# Mutations in a nanobody designed against UPF0122 protein DXA10_02480

The target was UPF0122 protein DXA10_02480, from Bacillota.

Target sequence: MAKDLNVTILLDVYGQLLTEKQRNAIDMYYNEDLSLSEIADVIEISRQGVRESIKQGEKHLTNYEEKLGIVERFHNISSKLEKLNALLENTDFDGKDEFYGLIDEISKEI

Starting nanobody, numbered sequentially along the chain: QVQLQESGGGLVQAGGSLRLSCAASGSIFFFNPMGWYRQAPGKQREFVAISWFGIKRYAGSVKGRFTISRDNAKNTVYLQMNSLEPEDTAVYYCNVYKSGVDYWGQGTQVTVSA

Predicted structure:
């Protein structure tokens, strides 16, 4: 199974909605770069069981993003903050530091 | 958990350049701020630069001389330091903010001789 960076961000955002087995298998495969056989040894199921857990977990993660769109919303919010930051750089007025502070605070909410 | 490792520090003469690198182990994404801070002996740690999405901001003392850049595919942030001055001498720390937690590297020493 090819590694996909999109799976790791979906796991970060939605991983608590998976079963522990699915979450751990996906984490070990994509984040720790373990083989299916290595994962199978760790969680004490067959290699095919690991493959199935990853496949089902990935399907769930994809469905969650299709329905909830949280990662897409994070990207859109970040893009708008980038535009706001650019406007602030081009405008000279008192109090700009407070606006930069709010941009920073919002970036930490994501 | 995120672990950060800085590299690229050293001794350089005034007017010289250095490039710092910081590699993160763990999942860091486009929406997680990464940046650089520094601490000179006897002083508090101070902000140097931050990179988040398309935003780059700098402390006034380094603006125009330092450039932050980021490679999200490699989970790595860089600090290109040009026109170095003795007052830039400090331990430079990499920082990442994720899920309510600030993560810090061990620091890399930059020493600028007159």
């Amino acid at each position: 199974m090819a590694k996909d960076l999109n799976v790791t961000i979906l796991l970060d955002v939605y991983g608590q909605l998976l079963t522990e087995k699915q979450r751990n298998a996906i984490d070990m495969y994509y984040n720790e770069d373990l083989s299916l056989s290595e994962i199978a040894d760790v969680i004490e199921i067959s290699r095919q069981g690991v493959r199935e857990s990853i496949k089902q977990g990935e399907k769930h993660l994809t469905n969650y993003e299709e329905k909830l769109g949280i990662v897409e919303r994070f990207h859109n919010i970040s893009s708008k903050l980038e535009k706001l930051n650019a406007l602030l750089e081009n405008t000279d007025f008192d109090g700009k530091d407070e606006f930069y502070g709010l941009i920073d605070e919002i970036s930490k909410e994501i | 958990q995120v672990q950060l490792q800085e590299s690229g520090g050293g001794l350089v003469q005034a007017g010289g350049s250095l490039r710092l690198s910081c590699a993160a182990s763990g999942s860091i994404f486009f929406f997680n701020p990464m940046g650089w801070y520094r601490q000179a002996p006897g002083k508090q740690r101070e902000f140097v630069a931050i990179s988040w999405f398309g935003i780059k901001r700098y402390a006034g003392s380094v603006k125009g001389r330092f450039t932050i850049s980021r490679d999200n595919a490699k989970n790595t942030v860089y600090l290109q330091m040009n026109s170095l001055e003795p007052e830039d001498t400090a331990v430079y720390y990499c920082n990442v903010y994720k899920s309510g937690v600030d993560y810090w590297g061990q620091g890399t020493q930059v020493t600028v001789s007159a």

All structures and binding changes described here were computational predictions, not experimental observations.

## P33K

P33K, in the binder's CDR1 loop, was predicted to be favorable for binding. Pro33 had only grazed the target's Ser107, whereas Lys33 formed a hydrogen bond to that serine and a salt bridge with target Asp104. A long side chain with a positive tip apparently suited this polar patch of helix. The candidate became the incumbent, the best design so far.

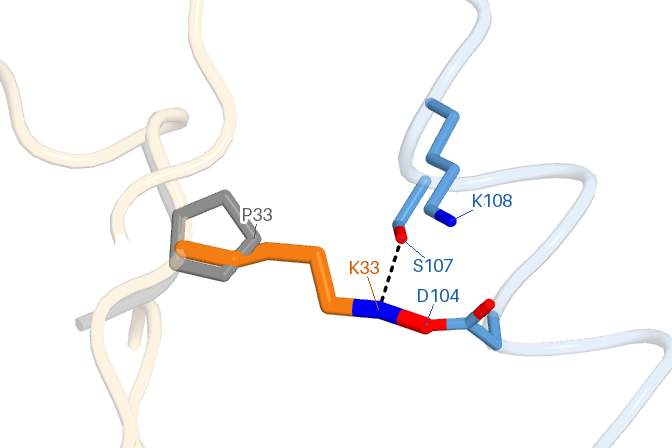
P33K, with the old side chain in gray, the new one in orange, and target Asp104, Ser107 and Lys108 in blue. These views use one predicted model apiece and draw its polar contacts as dashes; the text goes by what most predictions agree on, which may be fewer bonds.

## F30V

As a variant of the incumbent, F30V was a weaker predicted binder and was dropped. In CDR1, Phe30 had rested against the target's Ile9, Phe74 and His75, while Val30 scarcely reached His75. Valine kept the hydrophobic character but was probably too short to cover the same surface.

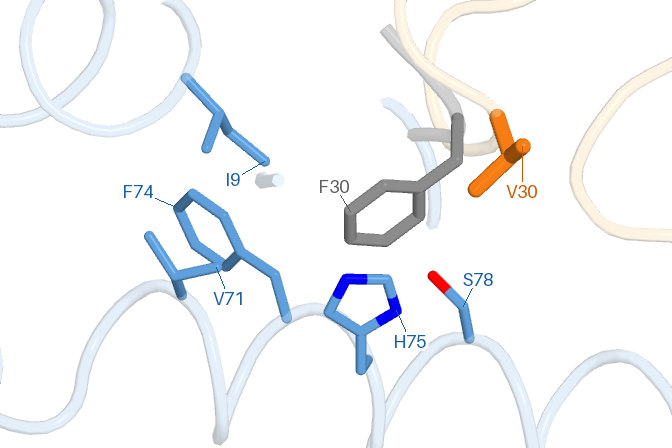
F30V beside target Ile9, Val71, Phe74, His75 and Ser78.

## G54A

In mutant G54A, predicted binding was greatly diminished. Gly54 of CDR2 had made only glancing contact with target Glu82, yet with alanine there the binder could not be reliably placed on the target. The loop may have lacked room for a methyl group, or needed a backbone shape that glycine adopts most easily. Gly54 stayed.

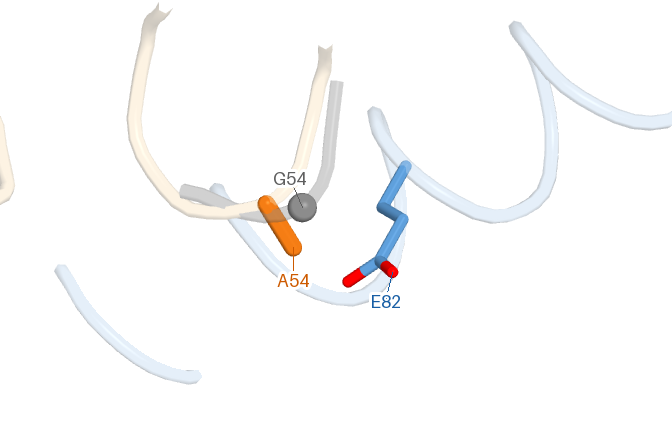
G54A beside target Glu82.

## K33D+I55Y

K33D+I55Y was computed to be highly unfavorable for binding and was discarded. Binder Lys33 had bonded to target Asp104 and Ser107, and Ile55 of CDR2 had lain against target Glu82 and Asn85. No dependable complex emerged. Aspartate would be expected to repel Asp104, but its effect could not be separated from that of the bulky tyrosine.

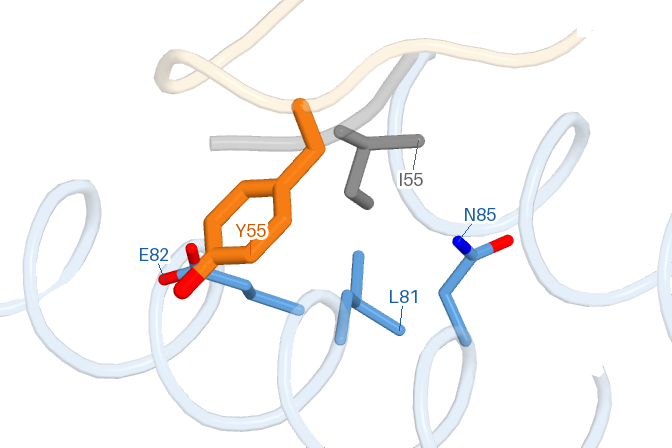
I55Y near target Leu81, Glu82 and Asn85, with the variant laid onto the earlier design's pose.

## F29E

The F29E variant was a far weaker binder in the model, and the incumbent stood. Phe29 of CDR1 had covered the target's Thr8, Ile9 and Asp12. The mutant's placement was uncertain, but glutamate plausibly both gave up nonpolar contact and brought a negative charge close to Asp12.

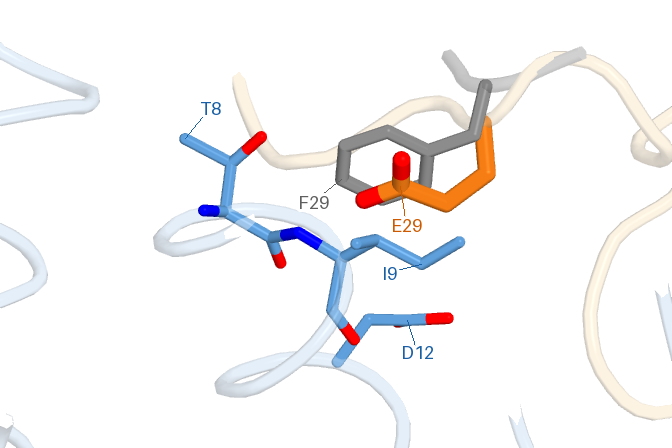
F29E beside target Thr8, Ile9 and Asp12.

## F30Y

With F30Y, predicted binding fell sharply, and the mutation was rejected. The binder's Phe30 had fitted against target Ile9, Phe74 and His75; adding a hydroxyl left no well-defined binding mode. Together with the valine result, this suggested a closely fitted site that preferred a ring with a nonpolar tip.

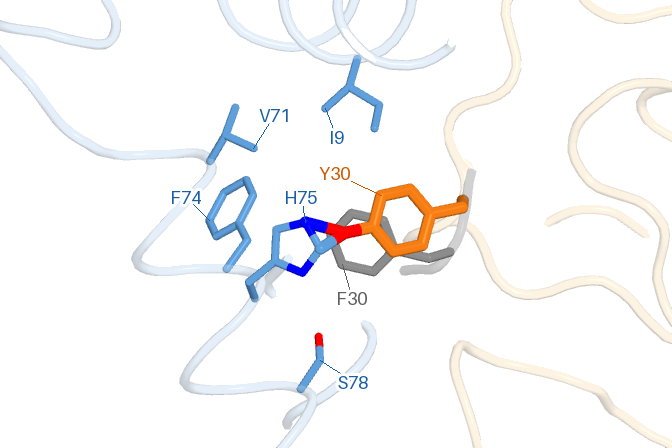
F30Y among target Ile9, Val71, Phe74, His75 and Ser78.

## F31W+Y97V

F31W+Y97V was strongly unfavorable for modelled binding and was not kept. Phe31 of CDR1 had contacted target Phe74 and Ile110, and Tyr97 of CDR3 had leaned on target Lys108. The larger tryptophan may have crowded its site, or the smaller valine may have lost useful packing. With both changed and no trustworthy structure, the cause remained open.

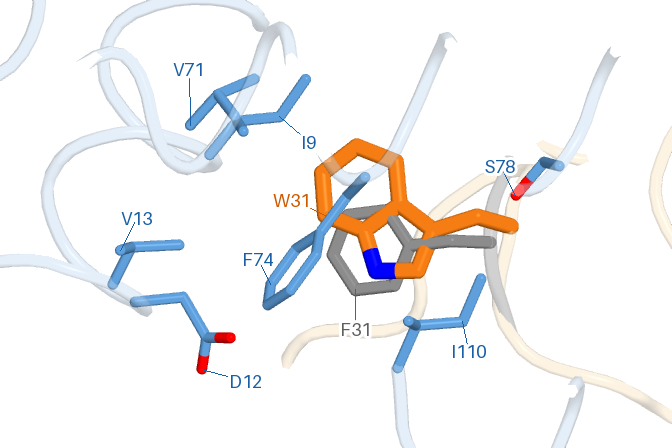
F31W with nearby target residues, including Ile9, Val13, Phe74 and Ile110.

## S27L+F29L+F53W

Relative to the incumbent, S27L+F29L+F53W was a much weaker predicted binder and was set aside. In CDR1, leucines replaced Ser27, hydrogen-bonded to target Asn31, and Phe29, which lay over target Thr8, Ile9 and Asp12. In CDR2, tryptophan enlarged the ring that had met target His75, Ser78, Ser79 and Glu82. The new contacts could not be established, and any of these mutations might have been responsible.

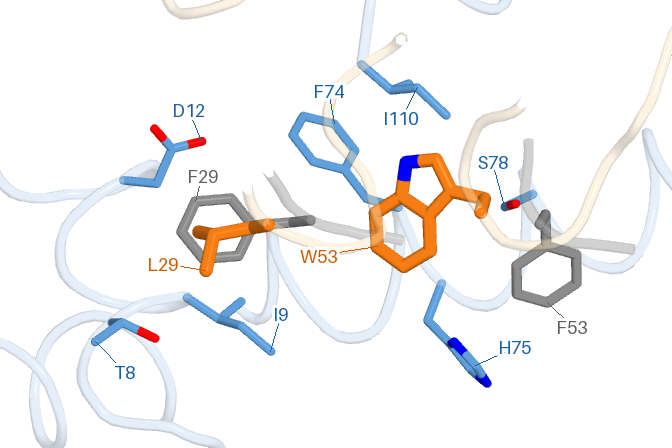
F53W and F29L with target residues including Thr8, Ile9, Asp12, His75 and Ser78.

## N32D+S99H+D102E

In mutant N32D+S99H+D102E, predicted binding was enhanced, and the candidate became the incumbent. None of the replaced residues had held a stable contact. His99 of CDR3 now lay against target Asp12 and hydrogen-bonded to its side chain and backbone. Binder Phe31 also gained target Val13, and binder Trp52 gained target Ile110.

Glu102 of CDR3 found no lasting partner at this stage, and Asp32 of CDR1 put a potentially repulsive charge near Asp12. Histidine's reach and hydrogen bonding offered a plausible explanation, but no variant tested it alone.

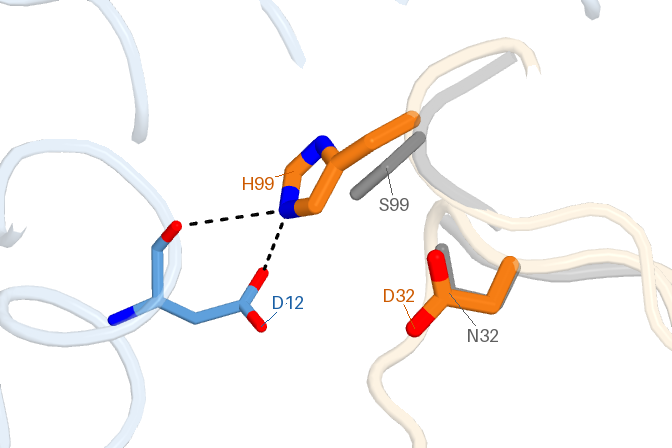
S99H and N32D beside target Asp12.

## F29R+F30W+I55L

F29R+F30W+I55L was predicted to be very unfavorable for binding and was abandoned. Binder Phe29 and Phe30 had shared target Ile9, with Phe30 extending to target Val71, Phe74 and His75, while binder Ile55 had met target Glu82 and Asn85. No convincing complex remained. Losing the phenylalanines was a reasonable suspect, given their earlier sensitivity, though the effects were confounded.

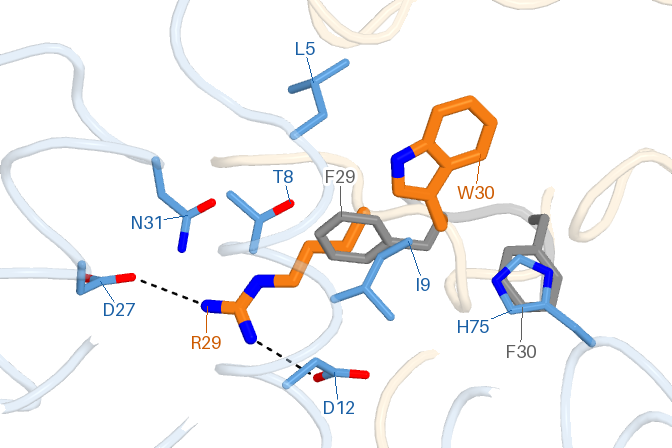
F30W and F29R with target residues including Thr8, Ile9, Asp12 and His75.

## F53H+I55H

The F53H+I55H variant was computed to be a far weaker binder, so the incumbent remained. These CDR2 positions had packed along the target helix from His75 to Asn85. Polar imidazoles may have been poor substitutes for hydrophobic side chains there, but the model gave no reliable arrangement to confirm it.

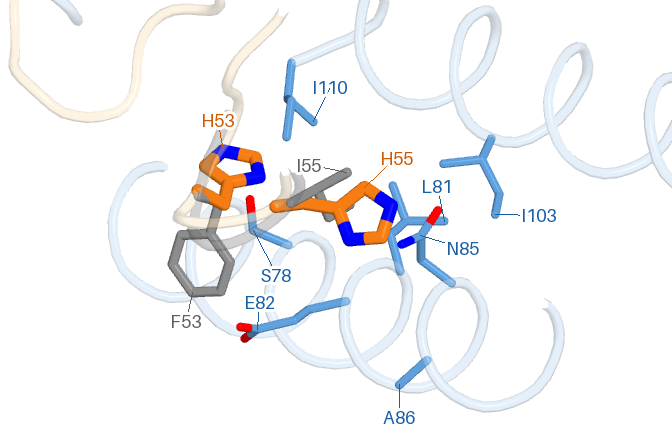
F53H+I55H near target Ser78, Leu81, Glu82 and Asn85, with the variant laid onto the earlier design's pose.

## F53M

In mutant F53M, predicted binding was essentially preserved. Binder Phe53 had lain on target His75, Ser78, Ser79 and Glu82, whereas the flexible methionine reached a more hydrophobic set: Phe74, Ile77, Ser78, Leu81 and Ile110. Binder Phe30 traded target Ile9 and Val71 for Ser78, and binder Trp52 traded Ser78 for target Ile103 and Ile106. Gains and losses seemingly cancelled, and the incumbent was retained.

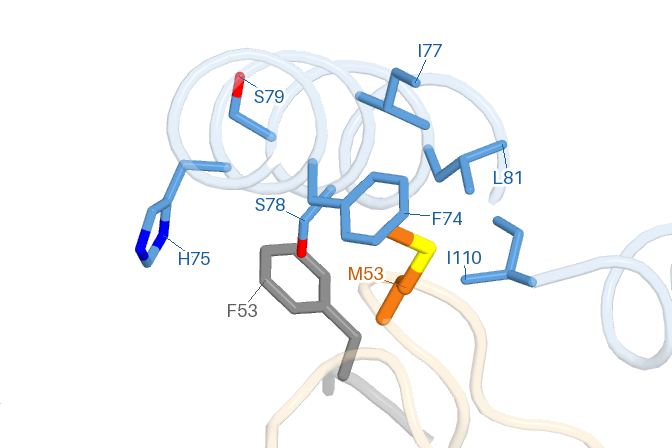
F53M among target Phe74, His75, Ile77, Ser78, Ser79, Leu81 and Ile110.

## F53M+R57G

F53M+R57G was favorable for computed binding, and both CDR2 mutations were carried forward. Met53 settled against target Phe74, Ser78 and Leu81, with a backbone hydrogen bond to Ser78, and binder Phe30 shifted as before.

Replacing Arg57 sacrificed a salt bridge with target Asp104 and most of that position's contact with target Tyr100, but the binder's Phe47 and Ile50 now closed onto Tyr100. Because F53M alone had been neutral, the gain appeared to depend on R57G, perhaps through room made for that tyrosine. Whether it also needed Met53 was untested.

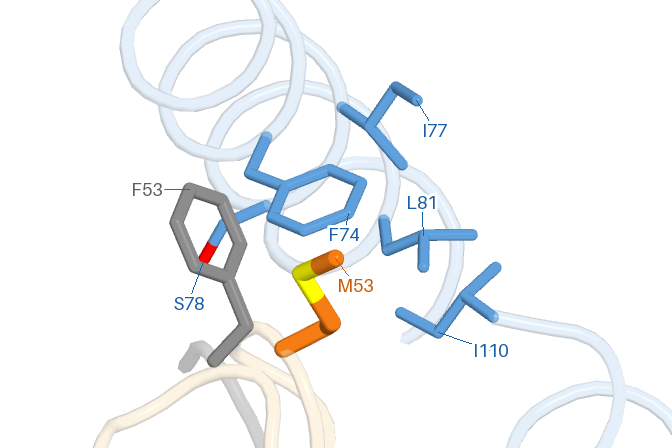
F53M near target Phe74, Ile77, Ser78, Leu81 and Ile110, with the old binder laid onto the new pose.

## Y58K

As a variant of the incumbent, Y58K was a stronger predicted binder and succeeded it. Tyr58 of CDR2 had only brushed target Tyr100, and lysine merely skimmed target Lys96 and Tyr100. Elsewhere, binder Met53 gained target Ile77 and Ile110, while binder Gly54 lost a backbone hydrogen bond to target Ser78 and binder Ile55 lost target Ile103. These contacts did not clearly explain the improvement.

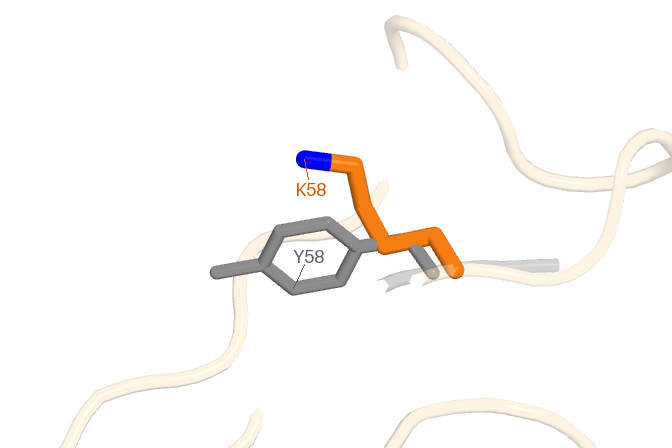
Y58K, with no target residue close enough to be drawn.

## K58Q

With K58Q, modelled binding was about unchanged, and the binder kept Lys58. Glutamine retained only a faint contact with target Tyr100. The binder's Gly54 and Ile55 regained their lost contacts, while its Met53 lost the backbone hydrogen bond to target Ser78. The preceding gain therefore probably owed more to removing tyrosine than to adding positive charge.

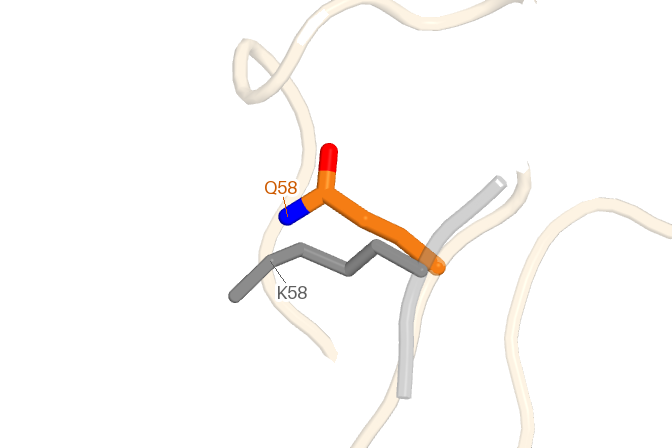
K58Q, with no target residue within drawing range.

## G54I

G54I was severely unfavorable for predicted binding and was rejected. Binder Gly54 had sat just within reach of target Ser78, Leu81, Glu82 and Asn85, and the isoleucine mutant had no credible docked structure. As with alanine, a side chain seemed incompatible with the loop's shape or its close approach to the helix.

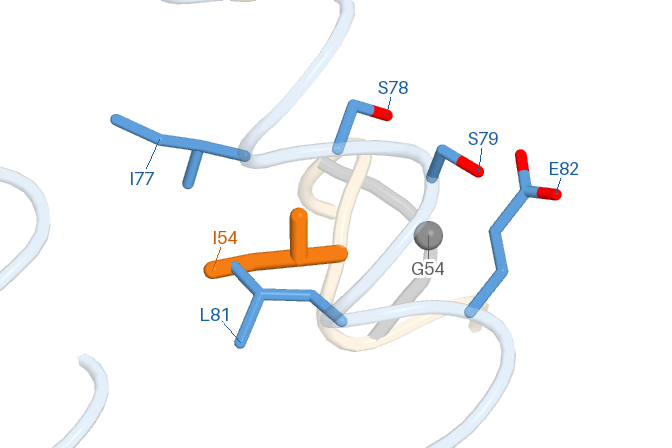
G54I near target Ile77, Ser78, Ser79, Leu81 and Glu82, with the variant laid onto the earlier design's pose.

## F29Y

The F29Y variant was predicted to be about as effective a binder as the incumbent, which stayed. Binder Tyr29 kept the ring's contacts with target Thr8, Ile9 and Asp12 and added hydrogen bonds to the side chain and backbone of Thr8. Those bonds may only have repaid the cost of taking the hydroxyl out of water.

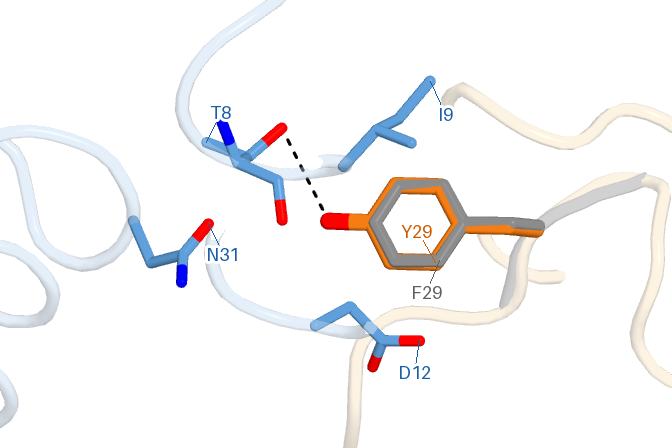
F29Y beside target Thr8, Ile9, Asp12 and Asn31.

## A59Y

In mutant A59Y, computed binding was diminished, and alanine was retained. Ala59 of CDR2 had hardly met target Asp97, whereas tyrosine lay against it. Binder Ile55 also gained target Ile103, but binder Ile50 lost target Tyr100. Covering a charged residue with a ring was perhaps poor compensation for that hydrophobic contact.

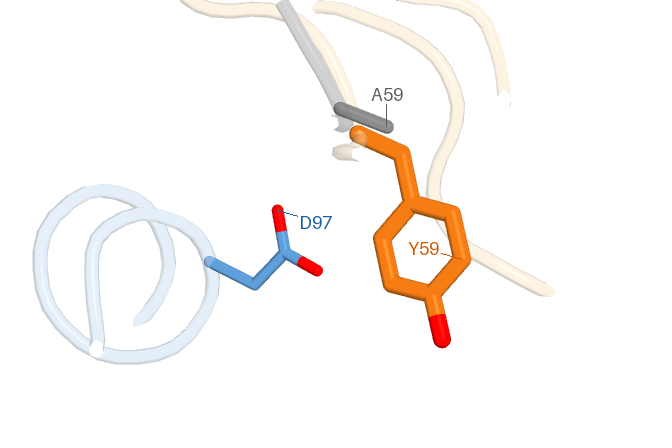
A59Y beside target Asp97.

## I55L

I55L was roughly neutral for predicted binding and was not adopted. Both isomers at this CDR2 position contacted target Leu81 and Asn85, with leucine exchanging target Tyr100 for Ile103. The site appeared to accept either aliphatic shape.

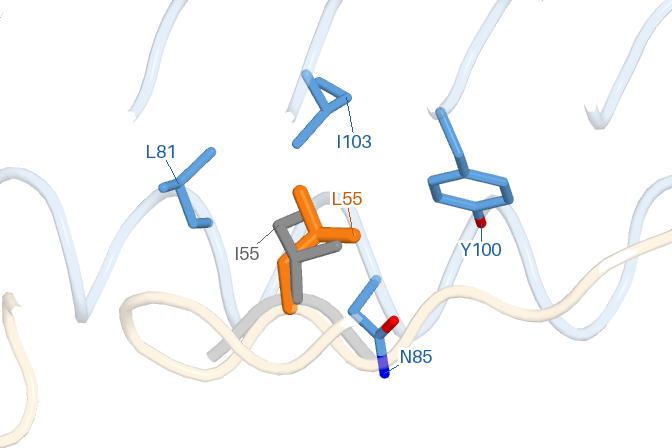
I55L among target Leu81, Asn85, Tyr100 and Ile103.

## The final design

The best design overall carried N32D+P33K+F53M+R57G+Y58K+S99H+D102E. It was predicted to bind far better than the starting nanobody, and its interface was modelled with confidence.

Final sequence: QVQLQESGGGLVQAGGSLRLSCAASGSIFFFDKMGWYRQAPGKQREFVAISWMGIKGKAGSVKGRFTISRDNAKNTVYLQMNSLEPEDTAVYYCNVYKHGVEYWGQGTQVTVSA

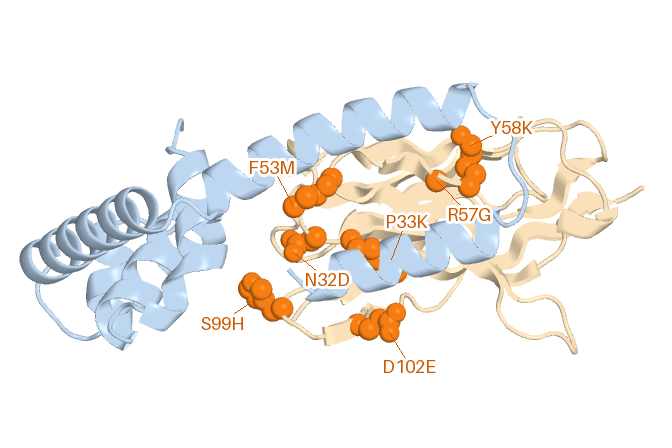
The whole final complex, with the target in pale blue, the binder in pale orange and side chains that differ from the start as orange spheres.

## What the target wanted from a binder

The predictions favored a hydrophobic core drawn from CDR1 and CDR2. Binder Phe29, Phe30 and Phe31 covered the surface around target Ile9, Val13 and Phe74. Position 29 accepted tyrosine, whereas position 30 did best with phenylalanine. The binder's Trp52, a methionine or phenylalanine at 53, and an isoleucine or leucine at 55 gathered around target Leu81 and its neighbors. Binder Phe47 and Ile50 met target Tyr100 once position 57 was glycine.

Around that core, the predictions favored complementary polar groups: binder Lys33 for target Asp104, and binder Lys98 and His99 for target Asp12. Binder Tyr97 and, in the final model, Glu102 engaged target Lys108. Lysine or glutamine served at position 58.

The predictions argued against any side chain at binder position 54, valine or tyrosine at 30, glutamate at 29, and tyrosine at 58 or 59. Aspartate at 33, paired histidines at 53 and 55, and tryptophan at 30, 31 or 53 also warranted caution, although they were tried only in combinations.